# Substitutions in a minibinder against U21-hexatoxin-Hi1a

The target is U21-hexatoxin-Hi1a from Hadronyche infensa.

Target sequence: NRWNLGYGIPHKQVKLPNGQLCKEPGDSCSKRDECCKADDQKTYSSGCAQTWSAMEGGFVRECYICAVESSMC

Starting minibinder sequence: SLLRRIIKITAREALIIIKYIRRIKKAKGQLTKRTEILLKRMEDFAKALIRVVSGEASSDDSILANMSDDELGFNARKLIQQIIYVYNNN

Predicted complex (target, then binder):
Amino acid sequence: NRWNLGYGIPHKQVKLPNGQLCKEPGDSCSKRDECCKADDQKTYSSGCAQTWSAMEGGFVRECYICAVESSMC
Amino acid sequence: SLLRRIIKITAREALIIIKYIRRIKKAKGQLTKRTEILLKRMEDFAKALIRVVSGEASSDDSILANMSDDELGFNARKLIQQIIYVYNNN
């Protein structure tokens, strides 16, 4: 999802304890530990949030990365 | 709160922008049925944000009404991003 706040923020796909790669910003998720973290975790936080989607006509849960300095993060 | 005031202003501006996009798209012959569905959904969501941050949530607003101010702010930002996307695409 290129409109995700985390688009373009440096991060790596790492293998999670369950053997799956972490989910990218914009990917569907149920818990934040499924989601990839930014390379710079002091500047950026990550999580899995309920976000409204016009395309889906409702709420979805998706991974995000956003700047901790952002008033809306 | 200051964040709730910002969210309210953002949602009100979204409604104005959606009105302009509808007019522009119609004038260019680009207001498809799908585009109007998306614009209507975004319009309804902006109104729901306003209701929730104003303390006037209806029973249909339960998901938003249970969100923290930070989550509401995040969703207001996501609304703006989606409006921009629809403006730039048919």

All structures and binding outcomes here are predictions drawn from modelled interfaces, not measurements.

## Arg41Val/Arg77Ile/Lys78His

The binder mutant Arg41Val/Arg77Ile/Lys78His is predicted to be deleterious. Val41 still touches target Trp52 but cannot reproduce arginine's hydrogen bond to the target Ala54 backbone. Ile77 keeps target Met72 while losing Leu5, and His78 trades a salt bridge with target Glu62 for contact with Leu5. The lost polar interactions are plausible causes, though no substitution is isolated. The starting design remains the incumbent, the best design so far.

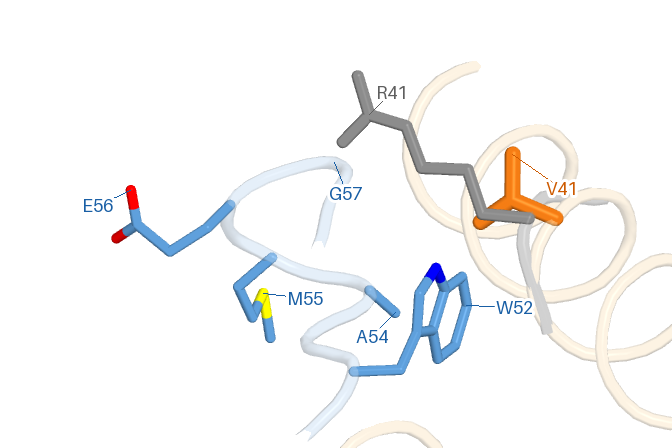
Arg41Val, with the old side chain in gray, the new in orange, and target residues including Trp52 and Ala54 in blue. Each close-up shows one of several predicted models, with close polar atoms joined by dashes; only those that persist from model to model count as bonds in the text.

## Met67Val

Met67Val leaves predicted binding essentially unchanged. Methionine reaches from a binder loop to target Phe59, whereas the shorter valine makes no lasting contact. That interaction appears dispensable, but the substitution is not retained.

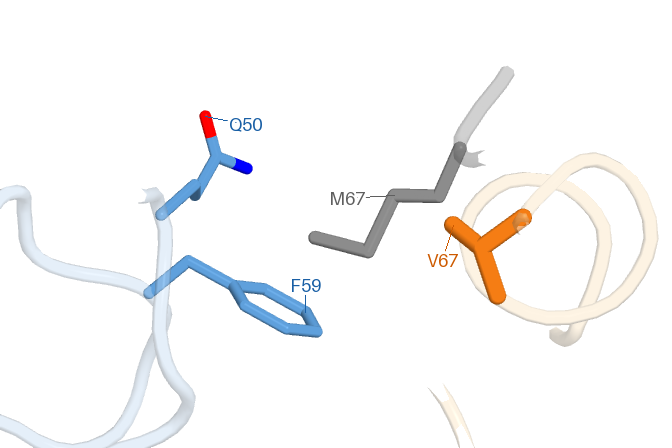
Met67Val with target Gln50 and Phe59.

## Leu38Ile/Arg41Leu/Phe45Trp

With Leu38Ile/Arg41Leu/Phe45Trp, the modelled interaction gets much weaker. In the incumbent, these helix 2 residues cover target Trp52, Ala54, Met55, Gly57 and Phe59. The mutant cannot be placed reliably, so its contacts are unknown, although leucine necessarily lacks the side-chain hydrogen bonding of Arg41.

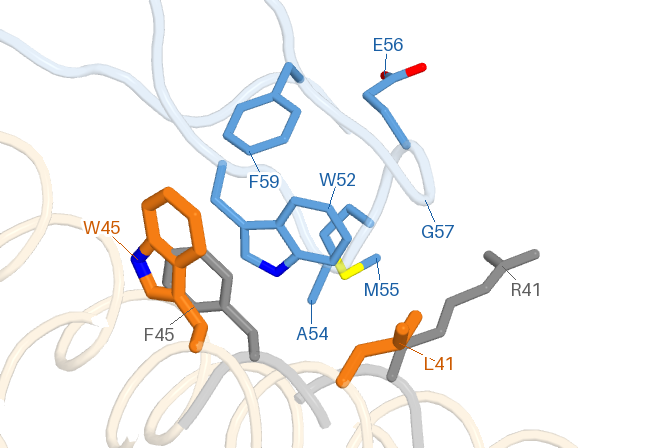
Arg41Leu and Phe45Trp near target Trp52, Ala54 and Phe59.

## Leu38Ile/Met42Phe/Gln81Arg

Leu38Ile/Met42Phe/Gln81Arg is predicted to be neutral. Ile38 keeps target Met55 but loses Ala54, Phe42 preserves methionine's contacts with target Trp52 and Ala54, and Arg81 in helix 4 reaches target Trp3 as well as Leu5. The individual effects may be small or may cancel, and the incumbent stands.

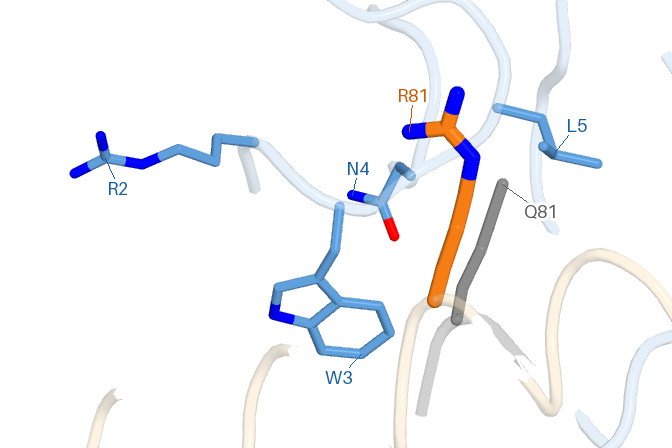
Gln81Arg near target Trp3 and Leu5.

## Phe45Trp/Phe74Lys/Tyr85Glu

Predicted affinity is far lower for Phe45Trp/Phe74Lys/Tyr85Glu. Originally, binder Phe45 meets target Trp52 and Phe59, binder Phe74 meets target Leu5, Thr51 and Tyr64, and binder Tyr85 meets target Trp3. Putting charges against these largely nonpolar surfaces is probably costly, but the mutant's placement is uncertain and Trp45 may also contribute.

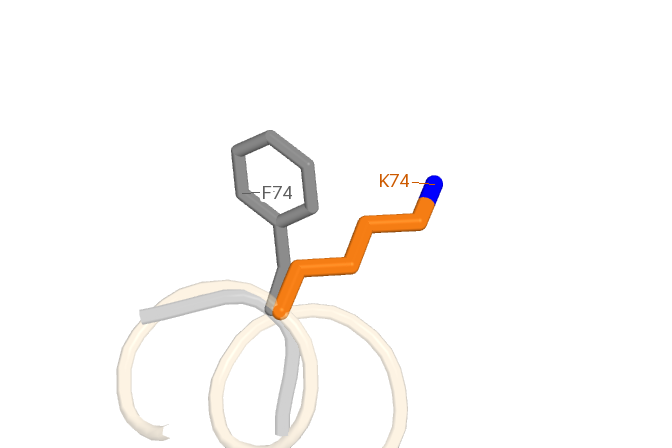
Phe74Lys, with the old binder laid onto the new pose and no target residue near enough to draw.

## Asn75His

Asn75His reduces predicted binding. From helix 4, Asn75 hydrogen-bonds to the backbone of target Gln50 and Trp52 in a strand. Histidine rests against target Thr51 and Phe59 without these bonds, suggesting that the compact amide suits the strand's backbone better than a ring does.

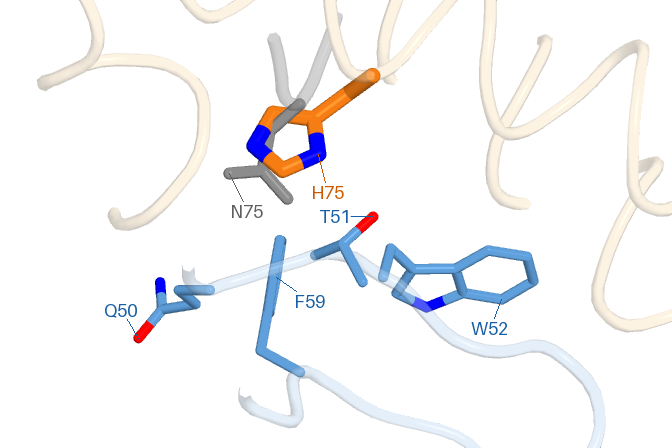
Asn75His with target Gln50, Thr51, Trp52 and Phe59.

## Phe45Tyr

For Phe45Tyr, predicted affinity is about the same. Tyrosine preserves the ring contacts with target Trp52 and Phe59. Its hydroxyl appears tolerated without offering an advantage, so the incumbent keeps phenylalanine.

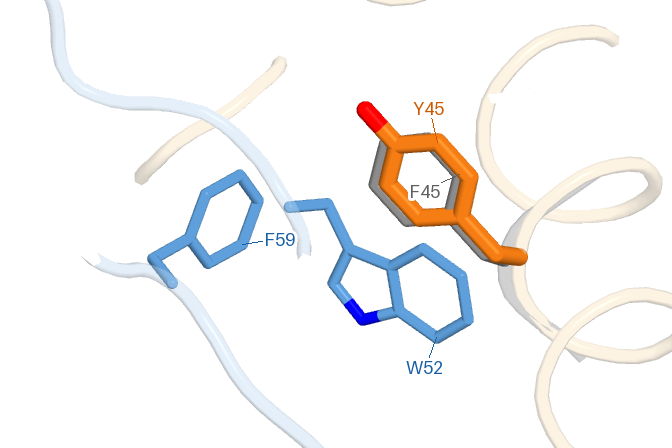
Phe45Tyr beside target Trp52 and Phe59.

## Arg23Lys/Ser62Glu/Leu79Phe

Arg23Lys/Ser62Glu/Leu79Phe is predicted to be strongly deleterious. Binder Arg23 in helix 1 and Ser62 in helix 3 have no persistent target partner, and Leu79 in helix 4 only grazes target Trp52. No dependable bound arrangement emerges for the mutant, and the original contacts do not explain so large a loss.

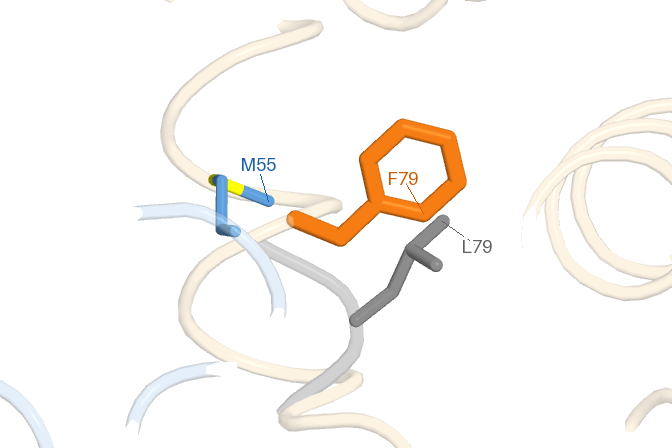
Leu79Phe and target Met55, with the old binder laid onto the new pose.

## Asn75Trp

Asn75Trp makes the modelled interaction much weaker. The resulting complex is too uncertain to interpret, but a bulky indole probably cannot reproduce asparagine's bonds to the target Gln50 and Trp52 backbone. Together with the histidine mutant, this suggests a site with strict demands on size and hydrogen-bond geometry.

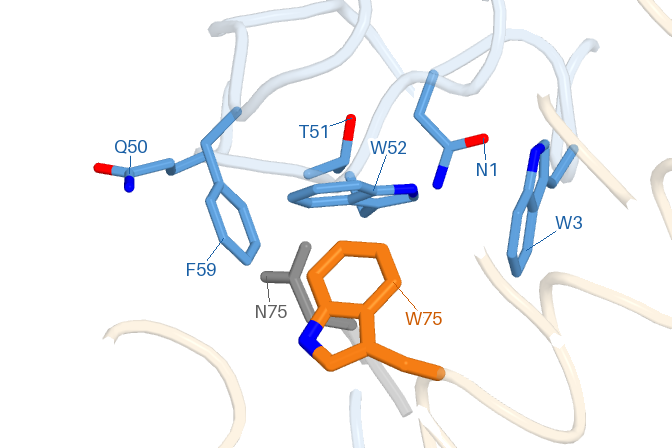
Asn75Trp with target residues including Gln50, Trp52 and Phe59.

## Leu38Trp

Predicted binding is unchanged by Leu38Trp, which is not retained. Tryptophan keeps target Met55 but loses Ala54, so the extra bulk brings no evident gain. Elsewhere, binder Lys78 loses its salt bridge to target Glu62 while binder Arg41 gains a bond to the target Met55 backbone, shifts that may offset each other.

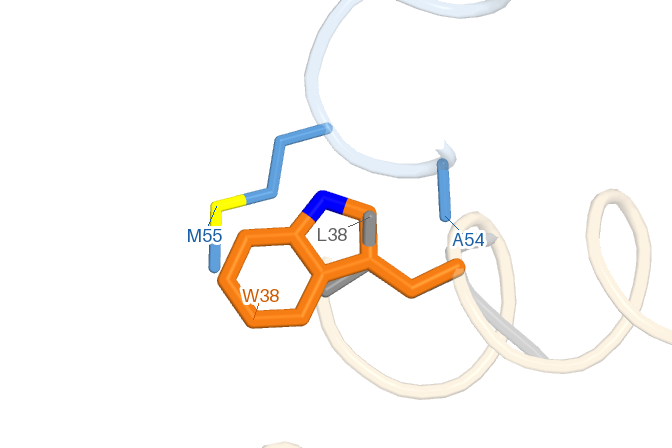
Leu38Trp beside target Ala54 and Met55.

## Arg41Phe

Arg41Phe lowers predicted affinity. The ring lies against target Trp52 and Gly57, as arginine does, but cannot hydrogen-bond to the target Ala54 backbone. Nonpolar contact alone thus seems insufficient here, in keeping with the earlier mutants containing Val41 and Leu41.

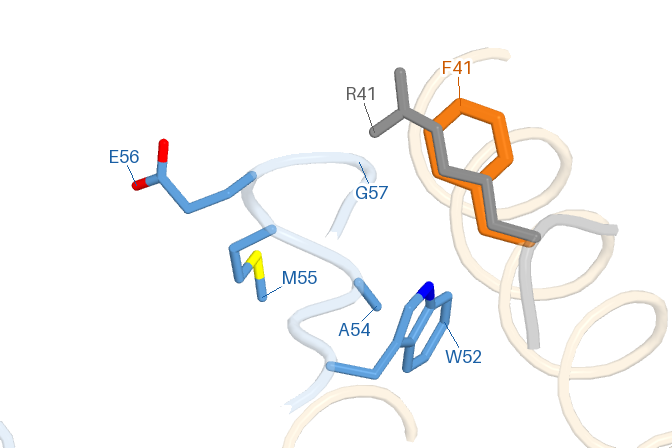
Arg41Phe near target Trp52, Ala54 and Gly57.

## Glu71Gln

Glu71Gln is predicted to be neutral and is not carried forward. Neither side chain at this helix 4 position consistently engages the target, which plausibly explains why removing the charge matters little.

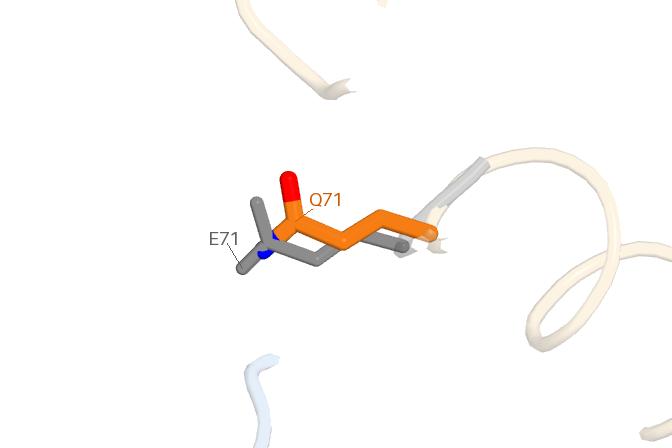
Glu71Gln, with no target residue near enough to draw.

## Met42Asp

With Met42Asp, predicted binding is greatly reduced. Met42 in helix 2 rests on target Trp52 and Ala54, whereas the mutant has no trustworthy placement. Burying a carboxylate against this nonpolar patch is probably costly, an inference consistent with the earlier tolerance of hydrophobic Phe42 within a triple mutant.

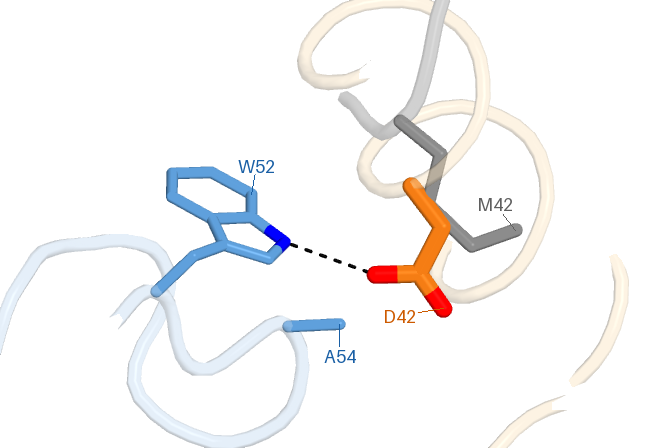
Met42Asp with target Trp52 and Ala54.

## Arg77Met

Arg77Met is predicted to be beneficial, and this mutant becomes the incumbent. Arginine in helix 4 touches target Leu5 and Met72, while methionine keeps only Met72. Binder Leu3 also gains contact with target Ser71, and binder Arg41 bonds to the target Met55 backbone. An uncharged, flexible chain may suit the nonpolar neighbourhood better. The similarly nonpolar Ile77 came with other substitutions that could have masked any benefit.

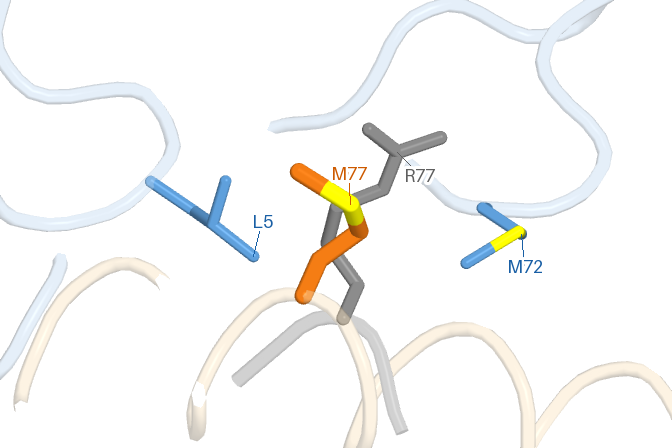
Arg77Met near target Leu5 and Met72.

## Leu38Trp on the Arg77Met background

Added to the new incumbent, Leu38Trp leaves the modelled interaction about as strong. Tryptophan again holds target Met55 and gives up Ala54, while binder Arg41 gains packing against target Ala54 but loses its bond to Met55. Position 38 appears permissive, and leucine stays.

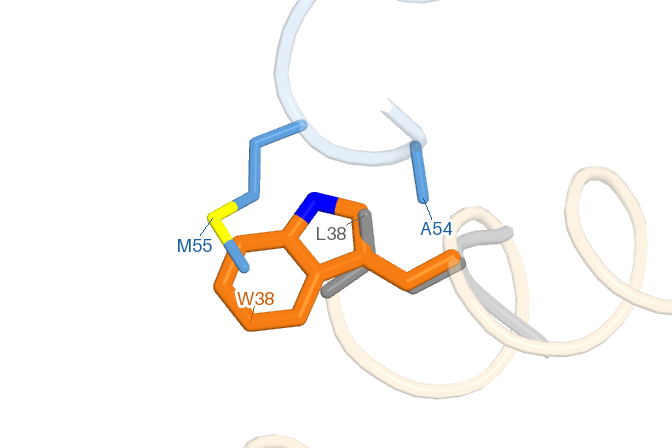
Leu38Trp with target Ala54 and Met55.

## Arg4Lys

Predicted affinity holds level with Arg4Lys. This helix 1 substitution preserves charge, and neither residue maintains contact with the target. Hydrogen bonds to target Ser71 and Cys73 appear elsewhere without an overall gain, and the incumbent is kept.

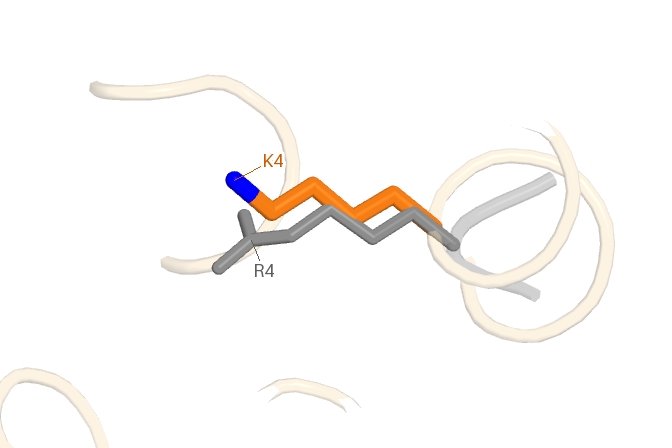
Arg4Lys, with no target residue close enough to show.

## Arg41Asn

Arg41Asn sharply reduces predicted binding. Asparagine still bonds to the target Ala54 backbone and touches Gly57, but loses the contact with target Trp52 and the bond to Met55. Binder Leu3 and Ile6 also lose contact with target Met72. Taken with Arg41Phe, this suggests that the position needs both arginine's long packing surface and its hydrogen-bonding tip.

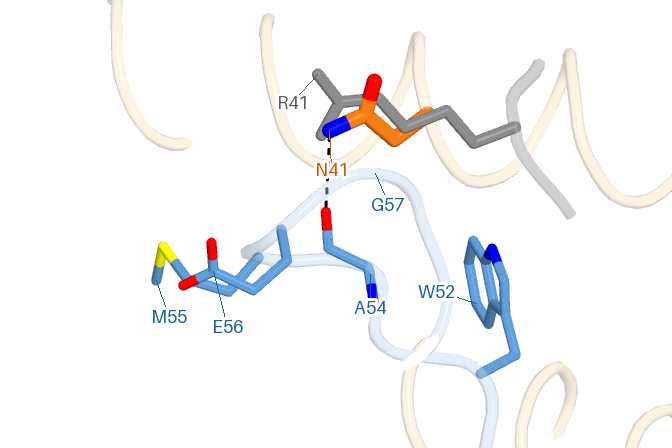
Arg41Asn near target Trp52, Ala54, Met55 and Gly57.

## Gln81Lys

Gln81Lys improves predicted binding and joins Arg77Met in the incumbent. Lysine keeps glutamine's contact with target Leu5 and extends to Trp3, where a long, positively charged chain may pair well with the aromatic ring. Arg81 reaches the same residues in a neutral triple mutant, so either its companions offset a gain or lysine fits better.

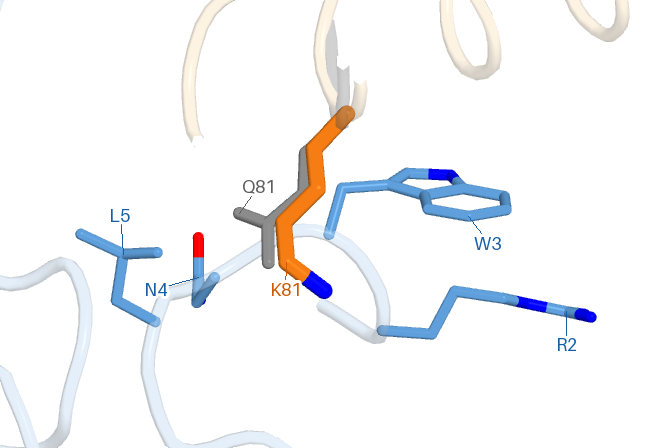
Gln81Lys beside target Trp3 and Leu5.

## Tyr20Ile/Phe74Leu/Tyr87Asp

The modelled interaction for Tyr20Ile/Phe74Leu/Tyr87Asp gets stronger, and all three substitutions are retained. In the preceding incumbent, Phe74 touches target Ala49, Tyr64, Cys66 and Cys73; Leu74 instead meets target Leu5, Tyr64 and Cys73. Binder positions 20 in helix 1 and 87 in helix 4 make no lasting target contact before or after. Leucine may fit this hydrophobic patch better, but indirect effects of the other substitutions cannot be excluded.

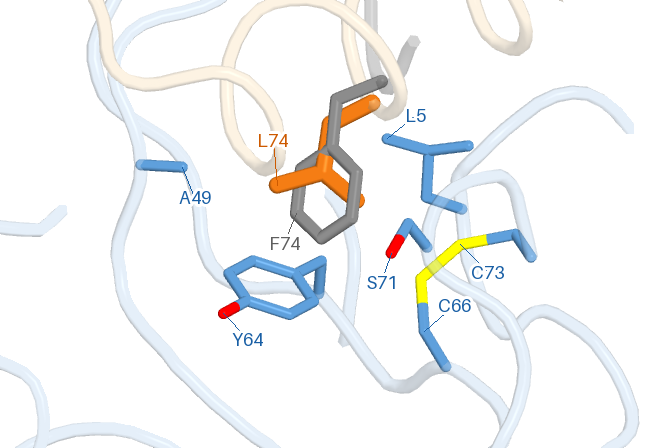
Phe74Leu among target residues including Leu5, Tyr64 and Cys73.

## What the predictions favor

The best design overall is Tyr20Ile/Phe74Leu/Arg77Met/Gln81Lys/Tyr87Asp, with predicted binding greatly improved over the start and a confidently modelled interface.

Final sequence: SLLRRIIKITAREALIIIKIIRRIKKAKGQLTKRTEILLKRMEDFAKALIRVVSGEASSDDSILANMSDDELGLNAMKLIKQIIYVDNNN

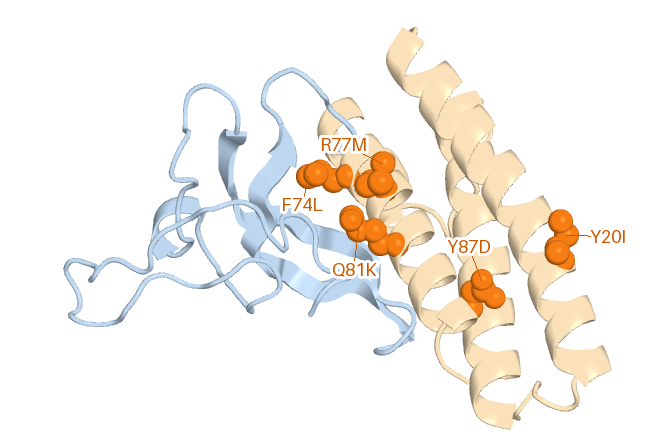
The final complex, with the target in pale blue, the binder in pale orange, and side chains that differ from the start as orange spheres.

The predictions favor a binder that combines hydrogen bonds to the target backbone with surrounding hydrophobic cover. Binder Arg41 bonds to target Ala54 while lying against Trp52, and binder Asn75 bonds to target Gln50 and Trp52. Every mutant replacing either has lower predicted affinity. Binder Gln82 also bonds to this backbone, and binder Lys78 pairs with target Glu62, although neither is tested alone.

Around target Trp52, Ala54 and Phe59, the models favor a hydrophobic residue at binder position 42 and accept phenylalanine or tyrosine at 45. Against target Trp3, Leu5 and Met72, they favor methionine at binder position 77 and lysine at 81, with leucine at 74 supported only in combination. Binder Leu3, Ile6 and Thr10 add cover for target Met72, as binder Ile84 and Tyr85 do for target Trp3. Binder positions 38 and 67 tolerate the single substitutions tried.

The predictions argue against shortening Arg41 or removing its polar tip, placing a ring at 75, or introducing a carboxylate at 42. Tryptophan at 45 and charges at 74 and 85 also warrant caution, though the evidence against them comes only from combined substitutions.